A tyrosine at the start of a helix marked one end of the site on this target, a DUF4325 domain-containing protein from Bacteroides. From there the surface ran across a threonine and valine pair to a C-terminal helix bearing two more tyrosines. The binder was a helical miniprotein of 93 residues. All structures and outcomes described here came from computation, and none was checked by experiment.

Target sequence: MKNVVLLKDILKDNQYPEAGVLLFKIAKEAIDNGETLILNMCEVESVPTVFMNTSFGELIASYGVEKTKKVFLFKSITKAQVQRIRKYFADYENIVMKKD

Starting binder: GPAEAARAAIREVIELLTEARDLIARFLREARDPETKEELRELIREFRQLQRFLEERAEDPEDREEVAKRARRFAVFLARDIERFLRIREREQ

Predicted starting complex, target first:
Amino acid sequence: MKNVVLLKDILKDNQYPEAGVLLFKIAKEAIDNGETLILNMCEVESVPTVFMNTSFGELIASYGVEKTKKVFLFKSITKAQVQRIRKYFADYENIVMKKD
Amino acid sequence: GPAEAARAAIREVIELLTEARDLIARFLREARDPETKEELRELIREFRQLQRFLEERAEDPEDREEVAKRARRFAVFLARDIERFLRIREREQ
């Protein structure tokens, strides 16, 4: 069963590191259960780097890039948001994982 | 020891965040474009939130070593945000 998350609700309190930790916990549970997570981007203006660090970054550290990419199905995502998220993943692989 | 190294690493990232915020605050005072000013305000907010997050986790011995490993990663990505802003500023000149 797929779970739906509205990213705007995750980000509503403007506490970006904590928001990222919350998404990390939800996505971790989905990965552990062999499920996918629909991440709905409606009404999200920006995707802060600090949020991505505590969500996508921690997921990559725990599960690798492939499982992290596969757990998310993005809905209502803009071209700019796609480019920003793709850049984050690429930077992680090229800068962070290269040392590991 | 390892606990002291972890605290030192976290402290170094916090110092970097403080210096970056001071620099960005100076750019914010000089900026004229409303979009640029909003981007600078958002960067300052992100840096403040990350600093608070690290300070809180540095107090917990159980989390400290993991936070130190992550602090260097966080600094890399914040540096890239600053580079993106500098490219925007070049465009305005």

The binder's second helix lay along target residues Gln15 to Glu18 and Pro48 to Thr54. Its third helix crossed target Asn53 and Glu58 and met the stretch from Lys87 to Val96. Each candidate was made by substituting residues in the best design so far and was compared with that design.

The first candidate carried Gln49→Arg in the second helix, and its predicted affinity was much lower. The glutamine had rested against target Gln15, Tyr16 and Pro17 while hydrogen bonding to the backbone of Asn14 and Tyr16. With arginine, no reliable complex emerged. A longer, positively charged side chain may have been hard to fit so close to the target's main chain.

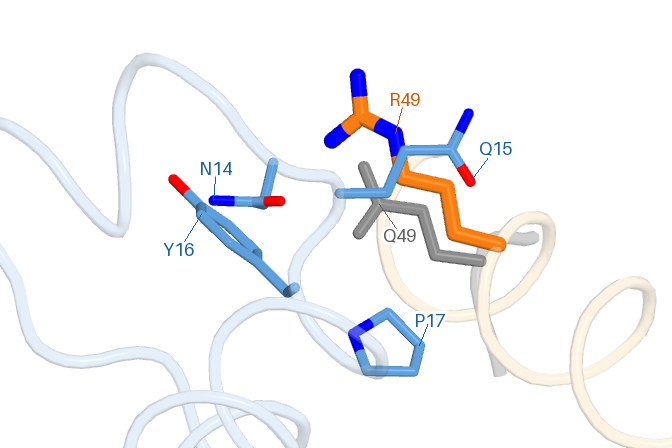
Gln49→Arg beside target Asn14, Gln15, Tyr16 and Pro17, with the old side chain in gray, the new one in orange and target residues in blue. Here and below, any dashes link polar atoms that lie close in one sampled model; the description keeps to bonds found in a majority of the models.

Glu46→Asp with Leu50→Lys, on the same helix, also lowered predicted affinity sharply. Binder Glu46 had lain against target Tyr16, Pro48 and Val50 and hydrogen bonded to the backbone of Thr49 and Val50, whereas binder Leu50 only grazed target Val50. Aspartate has a shorter reach and lysine brought charge near a nonpolar residue. Either could have mattered, but the binder's placement was too uncertain to tell.

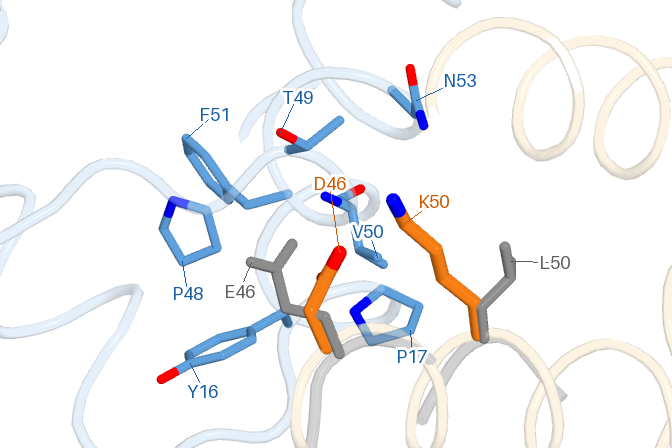
Glu46→Asp and Leu50→Lys, laid onto the earlier pose, near target Tyr16, Pro48, Thr49 and Val50.

Predicted affinity fell far again with Phe53→Glu and Phe77→Tyr. Binder Phe53, on the second helix, had covered target Pro17, Val21 and Thr54. Binder Phe77, on the third, had nestled among target Asn53, Tyr88, Asp91, Tyr92 and Val96. Both substitutions put polar groups where a nonpolar ring had been, which could be costly on burial, though no dependable structure was obtained to show it.

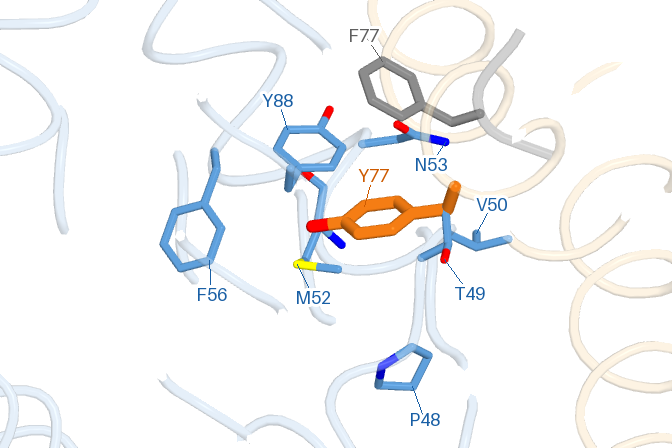
Phe77→Tyr, laid onto the earlier pose, near target Thr49, Met52, Asn53 and Tyr88.

Arg70→His and Arg80→Lys, both on the third helix, gave a higher predicted affinity. Histidine stayed against target Glu58, exchanging the arginine's salt bridge for a hydrogen bond. Lysine remained on target Ile95 and near the like charge of Lys87, but in this model lacked the arginine's salt bridge to Asp91. These contacts did not explain the gain, and neither substitution could be credited alone. Both were carried forward in the new best design so far.

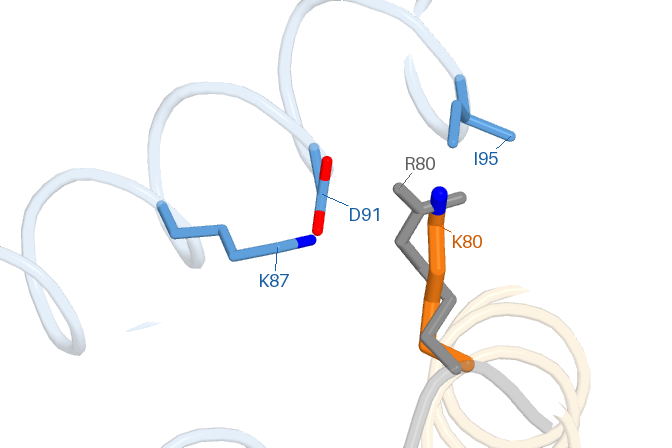
Arg80→Lys beside target Lys87, Asp91 and Ile95.

The next candidate combined Glu46→Phe with Arg72→Tyr and had a much lower predicted affinity. Binder Glu46 had been hydrogen bonded to the backbone of target Thr49, and binder Arg72, on the third helix, to that of target Ile95 and Val96. Aromatic rings would be poor replacements for these charged groups, but without a trustworthy model of the complex the two effects could not be separated.

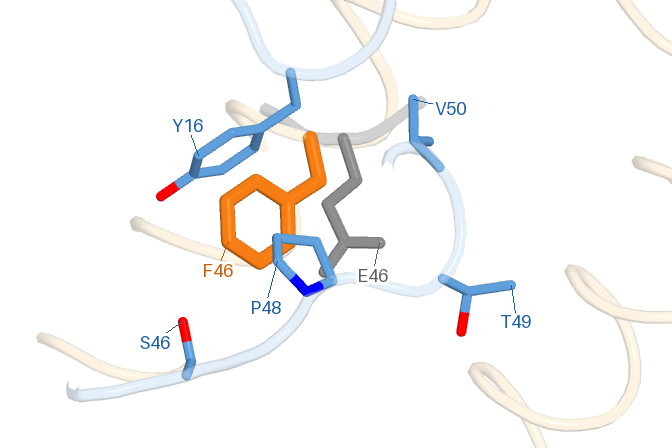
Glu46→Phe near target Tyr16, Pro48, Thr49 and Val50.

Glu46→Gln on its own produced a large drop in predicted affinity. The glutamine still touched target Tyr16, but the contact with Pro48 and the hydrogen bond to the Thr49 backbone were gone. Since the two side chains are nearly the same size, the result suggested that this spot preferred a carboxylate, which accepts hydrogen bonds from backbone NH groups more strongly than a neutral amide does.

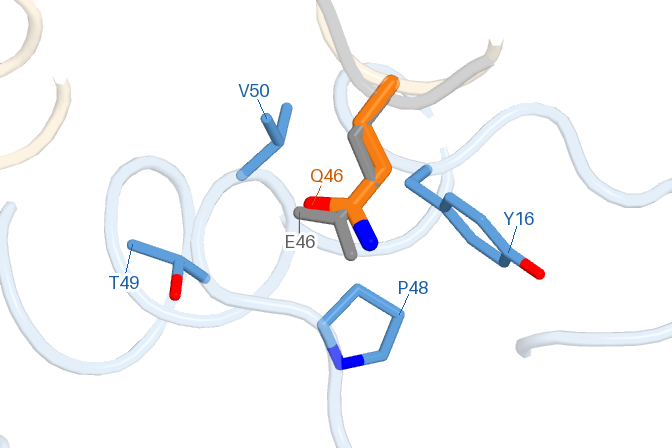
Glu46→Gln beside target Tyr16, Pro48, Thr49 and Val50.

With Phe53→Ile and Arg73→Lys, predicted affinity was far lower. Binder Arg73 had stretched from the third helix along target Asn53, Gly57, Tyr92 and Val96, hydrogen bonding to the Asn53 backbone and pairing with Glu58. Lysine keeps the charge but lacks the broad guanidinium group, and isoleucine offers target Pro17 no flat ring. Either loss was a plausible cause, as the candidate found no convincing placement.

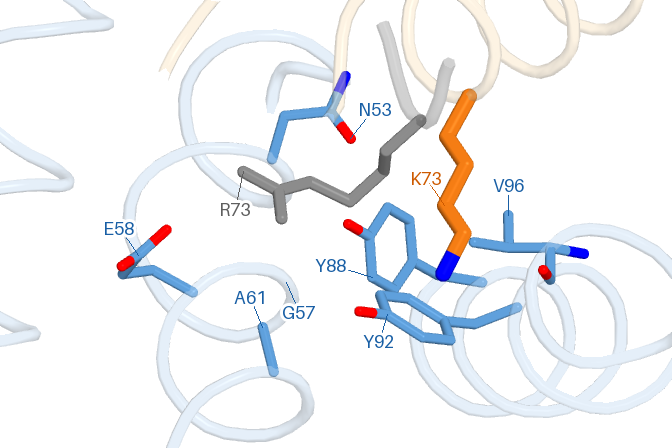
Arg73→Lys, laid onto the earlier pose, among target Asn53, Gly57, Glu58, Tyr92 and Val96.

Phe74→Asp, on the third helix, raised predicted affinity. The phenylalanine had leaned on target Asn53 and Thr54, while the aspartate only brushed Asn53. Elsewhere, binder Arg45, Phe77 and Lys80 picked up contacts with target Tyr16, Val96 and Asp91, respectively, although others, including binder Phe53 on target Val21, were lost. Removing a bulky ring from beside two polar residues may have let the helices settle better. This became the best design so far, with His70, Asp74 and Lys80.

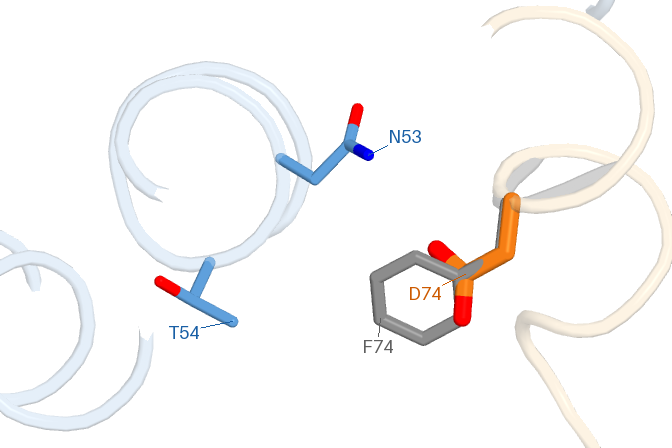
Phe74→Asp beside target Asn53 and Thr54.

Pairing Glu46→Gln with Phe53→Trp resulted in a lower predicted affinity. This time the glutamine preserved the glutamate's contacts, including the hydrogen bonds to the backbone of target Thr49 and Val50. The tryptophan kept target Pro17, Glu18 and Thr54 and also reached Val21. Neither site showed an obvious defect, so the missing negative charge was a possible cause, as was binder Arg72 losing its bond to the target Ile95 backbone.

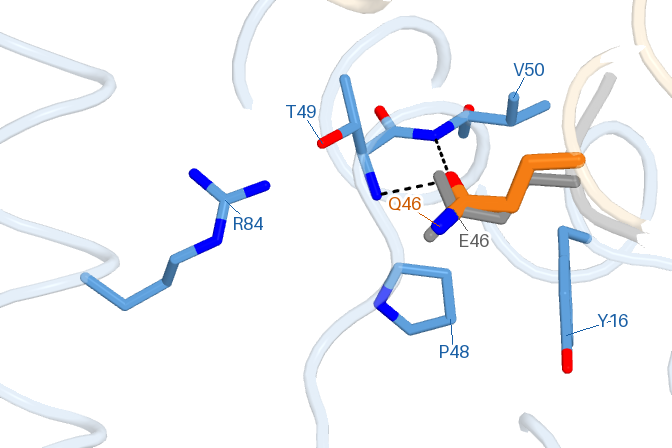
Glu46→Gln near target Tyr16, Pro48, Thr49, Val50 and Arg84.

Gln49→Glu left predicted affinity about the same, and the best design so far stood. The glutamate retained the hydrogen bond to the backbone of target Tyr16 and the packing against Gln15 and Pro17, though it no longer lay against Tyr16 itself. Set beside the arginine result, this suggested that the position suited a side chain of glutamine's size able to accept a hydrogen bond, whether neutral or acidic.

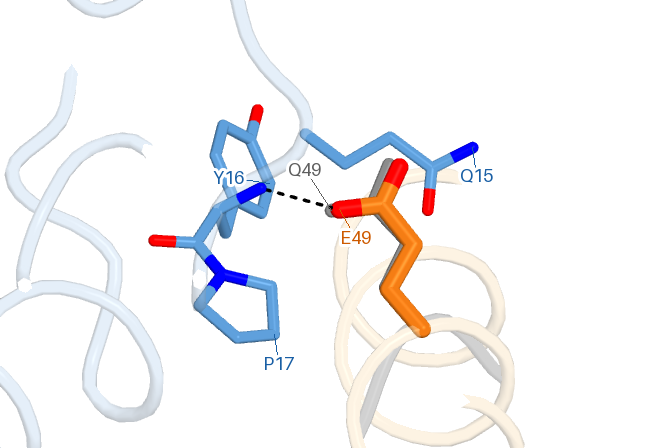
Gln49→Glu beside target Gln15, Tyr16 and Pro17.

Phe53→Trp together with Phe77→Leu made little difference to predicted affinity and was not kept. Tryptophan again extended to target Val21. Leucine held on to target Tyr88, Asp91 and Tyr92 but gave up Thr49 and Val96. Both positions apparently tolerated another hydrophobic side chain, although a gain at one could have masked a loss at the other.

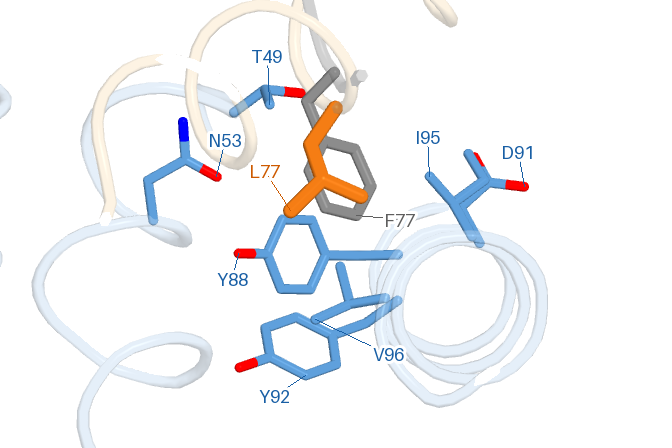
Phe77→Leu among target Thr49, Tyr88, Asp91, Tyr92 and Val96.

Glu46→Gln was then made alone in the design containing Asp74, and predicted affinity was lower. The glutamine kept its backbone hydrogen bonds to target Thr49 and Val50, while binder Arg72 again lost its bond to target Ile95. Thus glutamine could account for the earlier decline without the tryptophan. Keeping the local contacts was not enough, which supported the inference that the charge itself mattered.

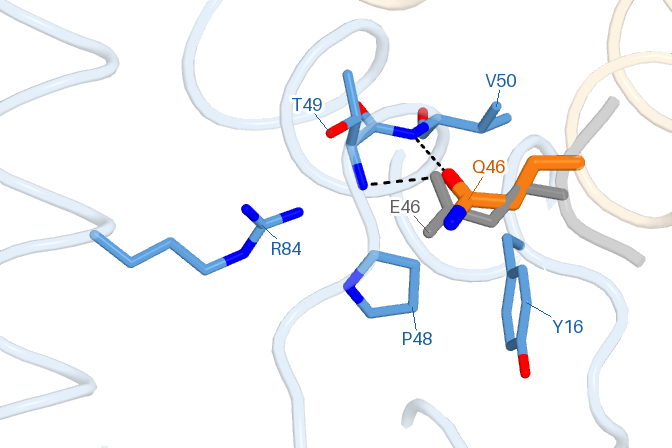
Glu46→Gln with target Tyr16, Pro48, Thr49, Val50 and Arg84 around it.

For Gln49→Glu plus Val76→Ala, predicted affinity dropped steeply. The glutamate reproduced the glutamine's contacts. On the third helix, however, the valine had packed against target Ile95 and Val96, and alanine scarcely reached Ile95. Binder Arg72 also lost its hydrogen bonds to the backbone of both residues. Because Gln49→Glu alone had been neutral, the alanine was the likely cause, perhaps by loosening this whole end of the interface.

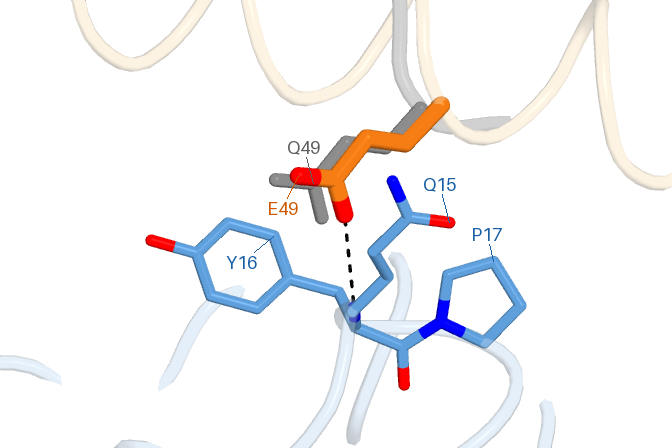
Gln49→Glu against target Gln15, Tyr16 and Pro17.

Predicted affinity was essentially unchanged by Phe77→Leu with Arg84→Asp, and neither was carried forward. Leucine contacted target Tyr88, Asp91, Tyr92 and Val96, missing only Thr49. Farther along the third helix, binder Arg84 had sat near the target's own Arg84. Aspartate relieved that repulsion and formed a salt bridge with target Lys87, but came close to the negative Asp91. The electrostatic effects may have roughly cancelled.

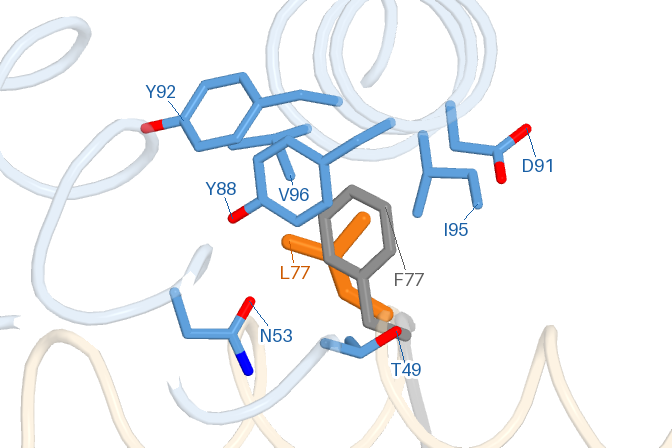
Phe77→Leu near target Tyr88, Asp91, Tyr92 and Val96.

Glu56→Arg, on the second helix, gave a much lower predicted affinity. The glutamate had been close to target Glu18, and arginine turned that like-charge pairing into a salt bridge. However, binder Arg52 lost its own bridge to target Glu18 and its hydrogen bond to Gln15, and binder Phe53 came off Glu18. The new arginine seemed to compete with an existing partner. Glu56 may also have been holding Arg52 in place from one helical turn away.

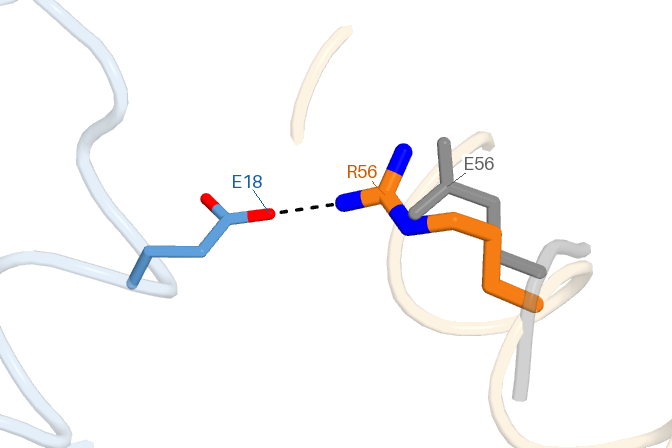
Glu56→Arg beside target Glu18.

Arg72→Leu reduced predicted affinity by a wide margin. The arginine had hydrogen bonded to the backbone of target Ile95 and Val96, whereas leucine made no lasting contact with the target. Backbone carbonyls at the end of a helix lack their usual partners, and a long, positive hydrogen bond donor probably capped them in a way that neither leucine nor the earlier tyrosine could match.

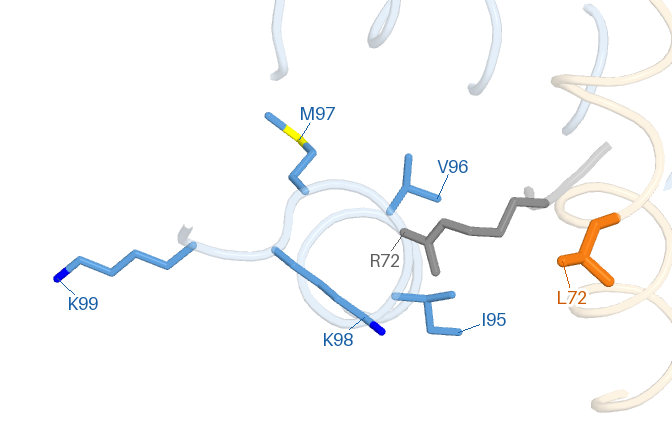
Arg72→Leu near target residues Ile95 to Lys99.

The best design overall combined Arg70→His, Phe74→Asp and Arg80→Lys. Its predicted affinity was much higher than that of the starting binder, and its interface was modelled with confidence, this model including a salt bridge from binder Lys80 to target Asp91.

Final binder: GPAEAARAAIREVIELLTEARDLIARFLREARDPETKEELRELIREFRQLQRFLEERAEDPEDREEVAKHARRDAVFLAKDIERFLRIREREQ

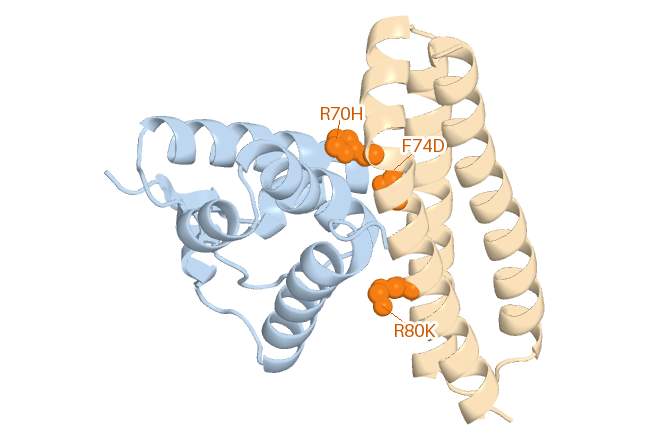
The final complex, with the target in pale blue, the binder in pale orange and side chains that differ from the start as orange spheres.

Taken together, the predictions favored a binder that satisfied the target's exposed backbone. That meant glutamate at binder position 46 for target Thr49 and Val50, glutamine or glutamate at 49 for target Tyr16, and arginine at 72 for target Ile95 and Val96. Nonpolar packing came from binder Val76 against those last two residues, an aromatic ring at 53 over target Pro17, and phenylalanine or leucine at 77 against target Tyr88 and Tyr92, though positions 53 and 77 were only changed in pairs. Small, polar aspartate was preferred to phenylalanine at binder position 74, and His70 with Lys80 was favored as a combination. Binder Arg73 also appeared worth keeping for target Asn53 and Glu58, although it was never tested alone.

The predictions argued against removing the charge at binder position 46, putting arginine at 49, shrinking Val76 or replacing Arg72 with a hydrophobic residue. They also disfavored arginine at binder position 56, where a new salt bridge to target Glu18 came at the expense of the one that binder Arg52 already made.